# Refining a minibinder against a Pseudomonas PbsX family regulator

A phenylalanine, followed by two leucines, offers a hydrophobic patch near the N terminus of our target, a PbsX family transcriptional regulator from Pseudomonas. Elsewhere, the site is polar and rich in arginine.

Target sequence: MFNVASSFLLQESQMELNDALGQALRNARLRKGFTQEDFGGISSRTYISSLERGMKAVTVNKLATIAEMMDVHPLSILAEGFALQSGTSLDALLARVKKELSDD

Starting binder, with 63 residues and two helices: SLDELDEEYFTTKEALFNLRRSFYKARKKGMSEEEYESFVKQGREYLSRIDELNELIKEEQAQ

Predicted complex (target, then binder):
């Protein structure tokens, strides 16, 4: 019936984490009007491109540095990335996070 | 240019993601062998282009 060649279509509808975080970074960068070259003092264009394409995992420290350069809180990028990965709305994700951090 | 290659990369990735969603829906409804082969063919073309775009971007970045 279906063969091994179709396995790439059967990958879950969820995005890989590196892909999702890369997309979230790209989205934030484009919203703020930055180019991939605008991070020359802290990260090369090649490195930014690799992150956005999901070819490299970003450390939390590096993400924070890149985000701060854009005047974006790194949690904004992380939240969008995890929402993209899981296929849930941002609102649903943030509601869950708020509930888990509350004493309720 | 890197900008054009970058944009095509993300457009192609989005197309593959949308194809996977369409495939999943079609599988739930039942699909013909012909429909299945069409999905596989399109998916292979997108994956091949993504691999090619990664190499082109890498080459362009080396200049």
């Amino acid at each position: 019936m279906f063969n091994v060649a179709s396995s790439f279509l059967l990958q879950e509808s969820q995005m890989e984490l590196n892909d999702a975080l890369g997309q979230a970074l790209r989205n934030a960068r484009l919203r703020k009007g930055f180019t991939q070259e605008d991070f020359g003092g802290i990260s090369s264009r090649t490195y930014i491109s690799s992150l956005e394409r999901g070819m490299k995992a970003v450390t939390v420290n590096k993400l924070a540095t890149i985000a701060e350069m854009m005047d974006v809180h790194p949690l904004s990028i992380l939240a969008e990335g995890f929402a993209l990965q899981s296929g849930t709305s941002l609102d649903a994700l943030l509601a869950r996070v708020k509930k888990e951090l509350s004493d309720d | 240019s890197l900008d054009e290659l970058d944009e095509e990369y993300f457009t192609t990735k989005e197309a593959l993601f949308n194809l996977r969603r369409s495939f999943y829906k079609a599988r739930k409804k039942g699909m013909s062998e012909e429909e299945y082969e069409s999905f596989v063919k399109q998916g292979r073309e997108y994956l091949s282009r993504i691999d090619e775009l990664n190499e082109l971007i890498k080459e362009e970045q080396a200049q």

All structures and binding effects described here are computed, and none has been measured. Each design modifies the incumbent, the best binder so far, and is compared with it. Residues belong to the binder unless labeled as the target's.

## F17→G/N54→R

F17 grazes target S13, and N54 hydrogen-bonds to target R53. The pair is predicted to impair binding and is dropped. No reliable pose emerges, but glycine may weaken the helix, and arginine may repel target R53.

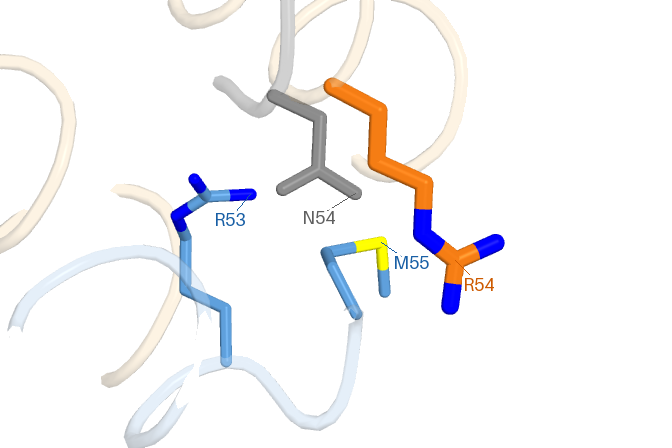
N54→R near target R53 and M55, with the old side chain gray, the new one orange and target residues blue. Each close-up shows one of several predicted models, with close polar atoms joined by dashes; the text goes by what most predictions agree on, which may be fewer bonds.

## D3→E/R20→K

D3 forms a salt bridge with target R45, while R20 hydrogen-bonds to the backbone of target F8 and rests on target L9. Predicted binding is about the same, so the incumbent stays. E3 loses the bridge and K20 lies against target F8, suggesting that neither original polar contact is essential.

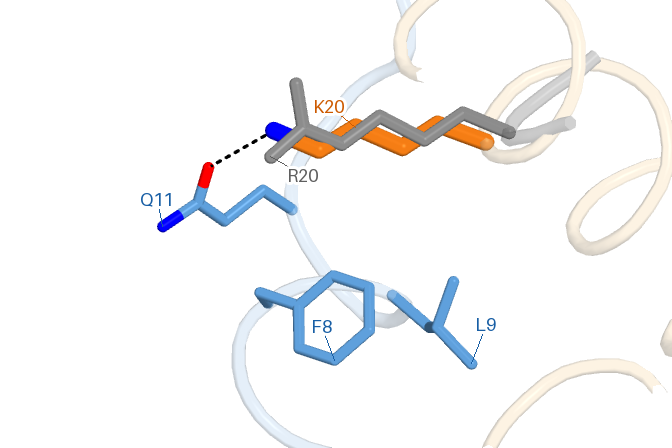
R20→K beside target F8, L9 and Q11.

## R27→E/L47→Q

R27 leans on target L10, and L47 on target F8. The substitutions are predicted to be tolerated, but are not kept. E27 only brushes the target, and Q47 makes no lasting contact. At this stage, the lost packing seems to contribute little.

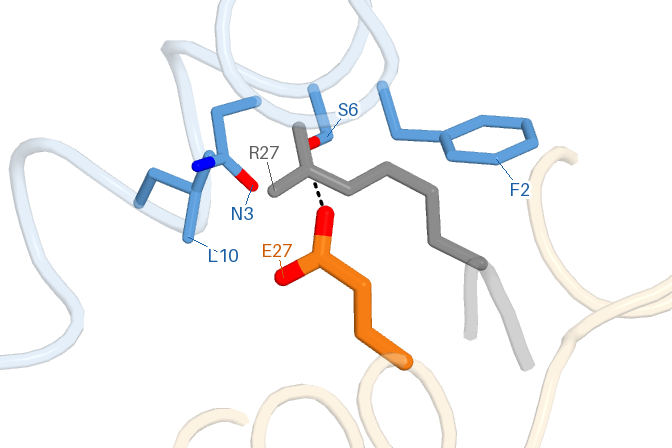
R27→E near target F2, N3, S6 and L10.

## F10→N/N54→K

F10 nestles among target Q23, R26, E52 and R53, and N54 hydrogen-bonds to the last of these. The result is a large predicted loss, and the starting binder stays. No dependable pose shows why, though removing a broad ring and adding positive charge near an arginine could both hurt.

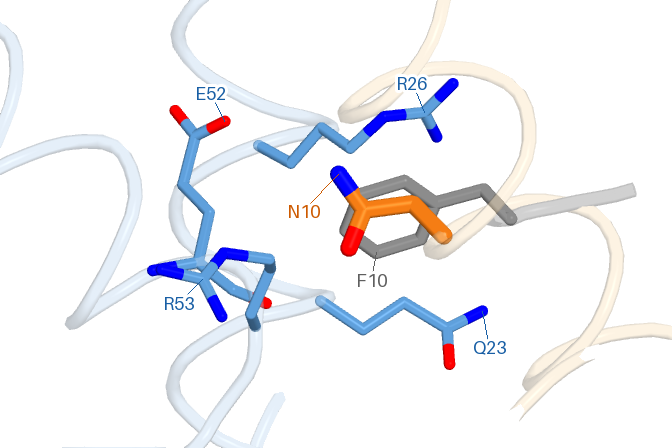
F10→N among target Q23, R26, E52 and R53.

## D6→E/Q61→E

D6 pairs with target R26 and hydrogen-bonds to target Q36, close to the like charge of target E52. Q61 contacts target T46 and S49. This design is predicted to be advantageous and becomes the incumbent.

Both glutamates form salt bridges with target R45, replacing the one from D3, and E6 hydrogen-bonds to target Q36 and S49. Longer reach at position 6 and new charge at 61 plausibly suit this arginine, but their shares cannot be separated.

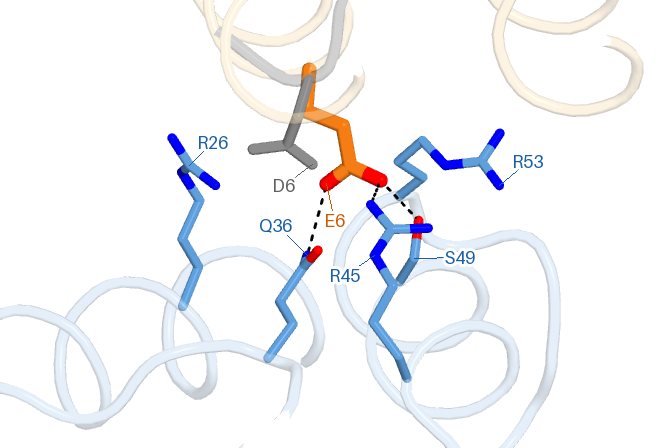
D6→E with target R26, Q36, R45 and S49.

## F23→L/Y24→H

F23 covers target L9 and L10, and Y24 touches target E12. Predicted binding hardly changes, and neither substitution is retained. L23 loses steady contact, while H24 meets target S13. Either the lost packing matters little or the histidine offsets it.

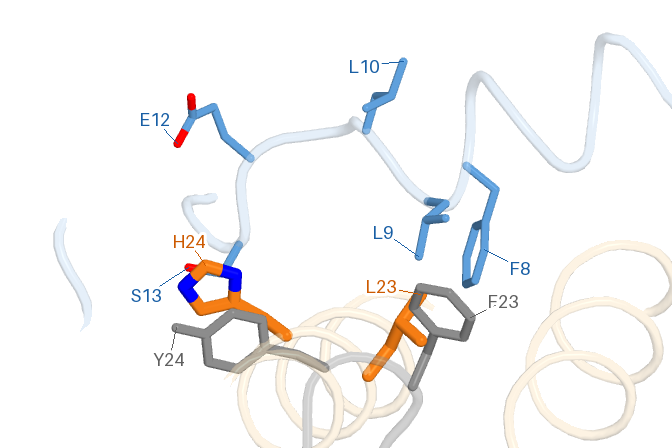
F23→L/Y24→H near target L9, L10, E12 and S13.

## L19→I/R44→W

L19 sits against target L9, and R44 against target F8. The pair is computed to be neutral, leaving the incumbent in place. I19 makes only glancing contact and W44 takes over the packing on target F8, where a large ring brings no evident benefit.

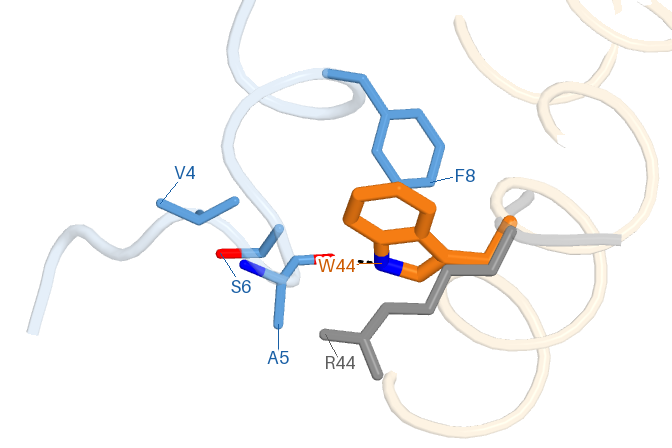
R44→W beside target V4, A5, S6 and F8.

## F10→N/Y24→I

F10 lies against target R26, E52 and R53, and Y24 against target E12. Predicted binding is weaker, so the design is set aside. N10 keeps only target R26, and I24 skims target L10. Losing the ring at position 10 is a likely cause, though this pair does not isolate it.

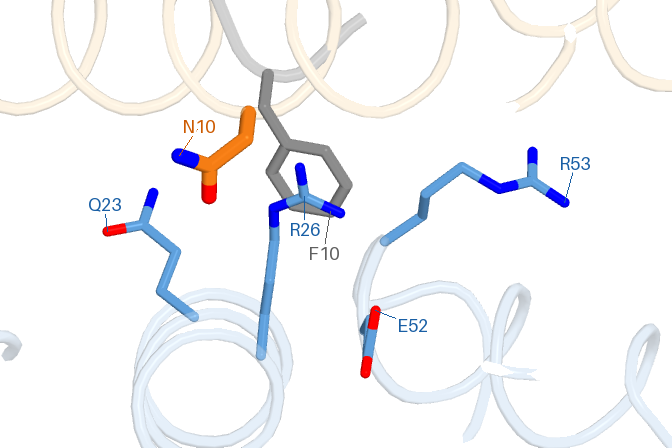
F10→N facing target Q23, R26, E52 and R53.

## R27→N

R27 rests on target L10. Asparagine is predicted to be tolerated, without a gain, and is not adopted. It contacts target F2 instead, so this position appears to need neither length nor positive charge.

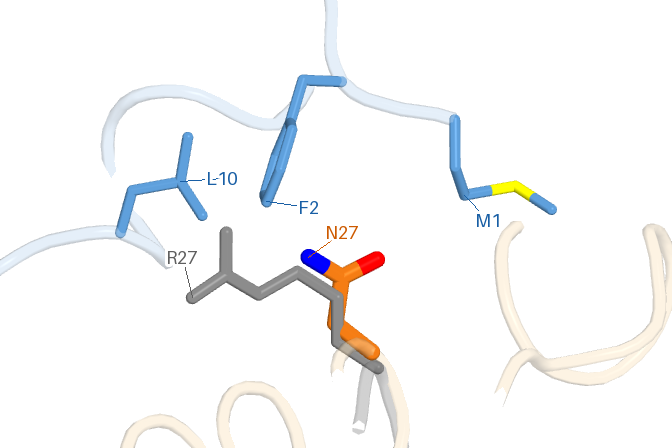
R27→N near target M1, F2 and L10.

## L16→A

L16 has no persistent contact with the target. Predicted binding is much stronger with alanine, and this design becomes the incumbent.

A16 and F17 now both pack against target F8. F17 also reaches target D19, and K13 gains a hydrogen bond to the backbone of target R53. The smaller side chain probably lets the helix settle closer: a residue that makes no useful contact may still be in the way.

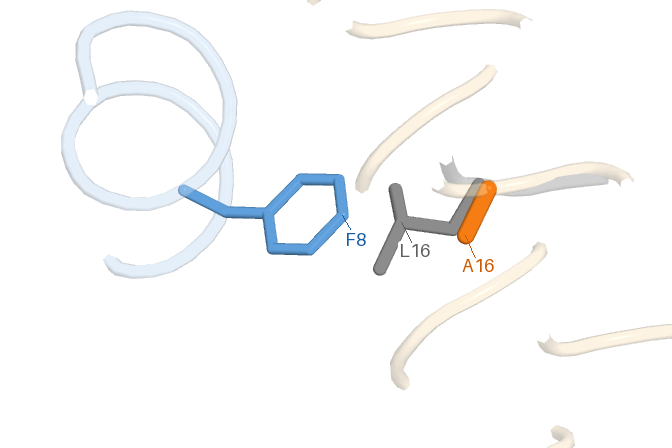
L16→A beside target F8.

## L47→S

L47 now fits against target V4, A5 and F8. Serine is predicted to be severely damaging, so leucine stays. The small polar side chain loses this hydrophobic packing, and contacts from K13, R27 and Y36 also disappear. Glutamine was tolerated here in an earlier pair, which suggests that L47 matters more in the present fit.

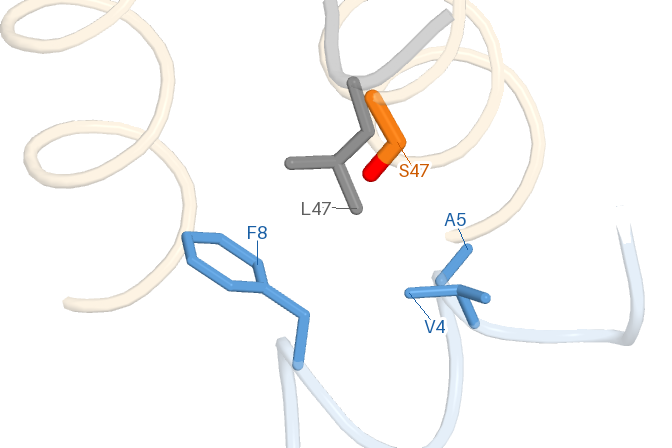
L47→S facing target V4, A5 and F8.

## E6→R/E7→D

E6 bridges to target R45 and hydrogen-bonds to target Q36 and S49, while E7 brushes target R26. The combination is computed to be unfavorable and is discarded.

New salt bridges join R6 to target E37 and D7 to target R26. However, R6 puts positive charge beside target R45, which loses its contacts with L2 and E61. That disruption probably outweighs the new pairings.

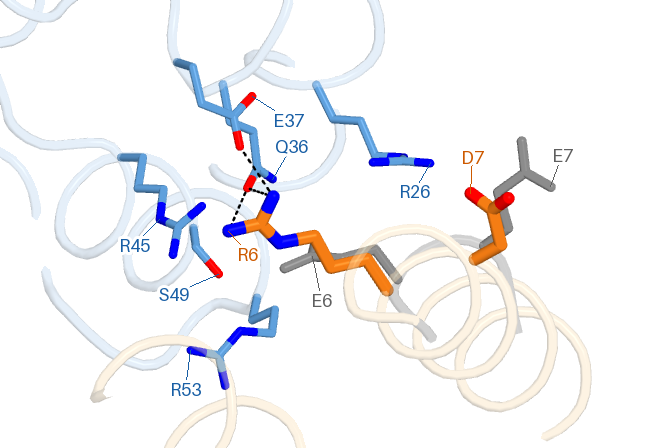
E6→R/E7→D among target R26, Q36, E37 and R45.

## E7→R/R44→K

E7 lightly contacts target R26, and R44 now touches target M1. Predicted binding is essentially unchanged, and the incumbent remains. K44 meets target A5, while R7 scarcely reaches target R26, perhaps explaining why the charge reversal is tolerated.

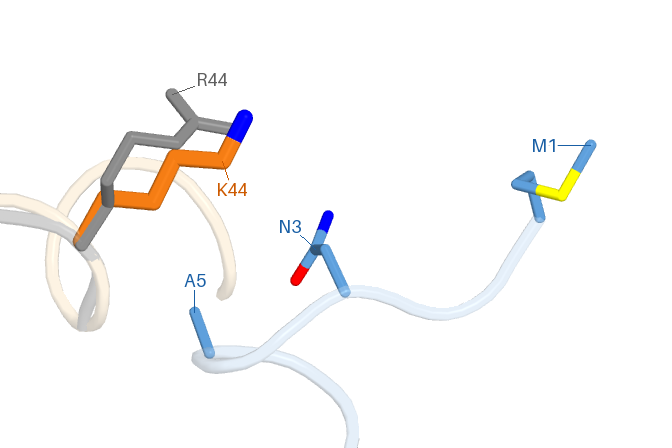
R44→K near target M1, N3 and A5.

## F10→L

F10 spans target R26, E52 and R53. This single substitution is predicted to impair binding and is rejected. Leucine reaches only target R26. Hydrophobicity alone seems insufficient: a flat ring can cover these long side chains and interact favorably with arginine, as neither leucine nor asparagine does so well.

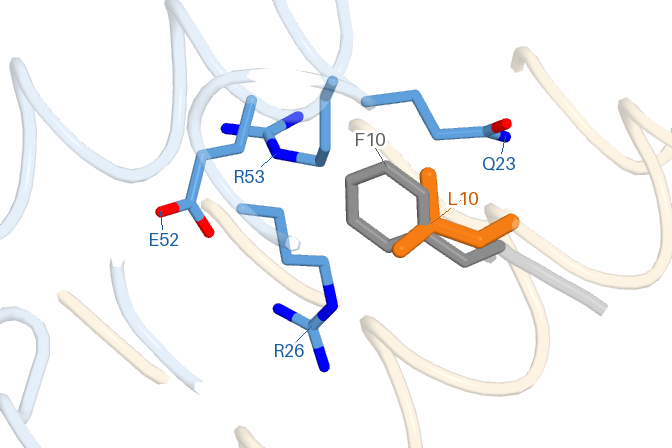
F10→L among target Q23, R26, E52 and R53.

## F17→Y/Y24→H

F17 contacts target F8, M15 and D19, while Y24 now has no steady partner. The pair is predicted to improve binding and becomes the incumbent.

Y17 keeps the ring's packing, extends it to target Q14, and hydrogen-bonds to target D19 and the backbone of target E16. H24 bonds to the backbone of target L9 and Q11 and rests on target L10. Both polar rings appear to suit the available backbone groups. Y24→H was part of a neutral pair on an earlier incumbent, but that does not isolate either contribution here.

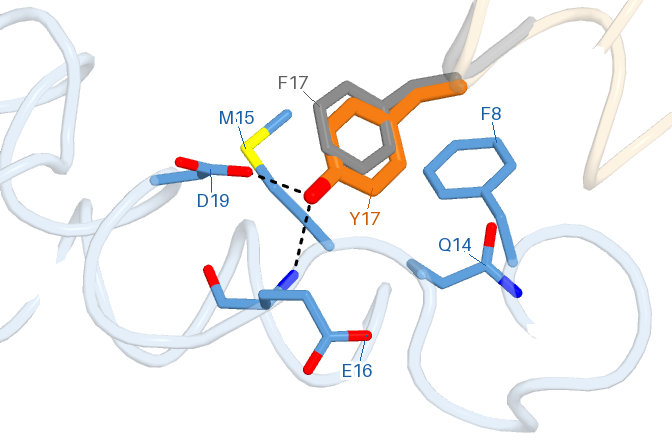
F17→Y with target F8, Q14, M15, E16 and D19.

## F23→W

F23 lies across target L9 and L10. Tryptophan is computed to be neutral and is not carried forward. It preserves the packing and adds a hydrogen bond to the backbone of target L9. The contacts do not explain the lack of gain.

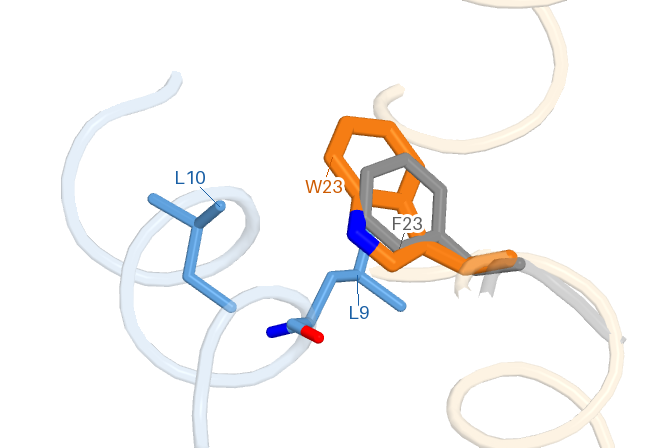
F23→W against target L9 and L10.

## Y17→S/L47→Y

Y17 packs and hydrogen-bonds along the target stretch from F8 to D19, and L47 covers target V4, A5 and F8. Predicted binding is far weaker, and the incumbent stands.

S17 hardly reaches target F8, the only partner Y47 retains, and K13 and R20 also lose contacts. Serine is probably too short and tyrosine may be too bulky, though either could dominate the loss.

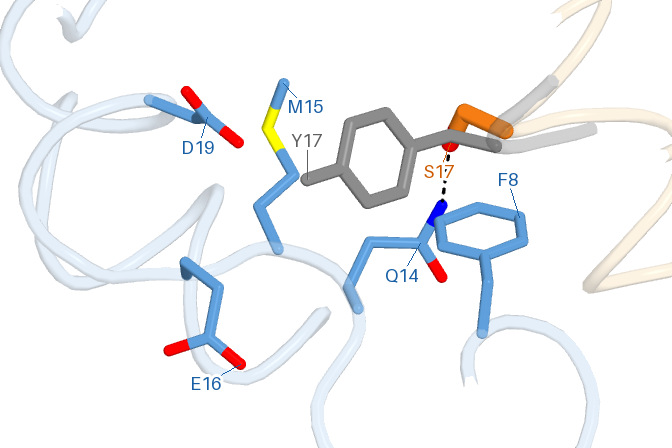
Y17→S near target F8, Q14, M15, E16 and D19.

## The resulting binder

The best design carries D6→E/L16→A/F17→Y/Y24→H/Q61→E. Its predicted binding is much stronger than the starting binder's, and its interface is modelled with confidence.

Final sequence: SLDELEEEYFTTKEAAYNLRRSFHKARKKGMSEEEYESFVKQGREYLSRIDELNELIKEEEAQ

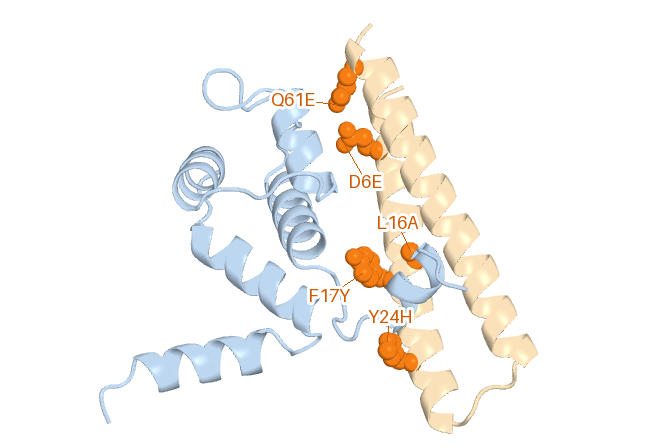
The whole complex, with the target pale blue, the binder pale orange and side chains that differ from the start as orange spheres.

## What this target wants

Around target F8, the predictions favor a close hydrophobic fit, with a small alanine at binder position 16 and leucine at 47. Along the neighboring target loop, they favor rings that can hydrogen-bond, with Y17 and H24 supported as a pair.

On the arginine-rich surface, they favor phenylalanine at position 10 against target R26, E52 and R53, and glutamates at 6 and 61 together around target R45. Positions 23, 27 and 44 appear more permissive.

The predictions argue against leucine's bulk at 16, serine at 47 and loss of the ring at 10. On the less direct evidence of paired substitutions, they also discourage very small residues at 17 and positive charge at 6 or 54.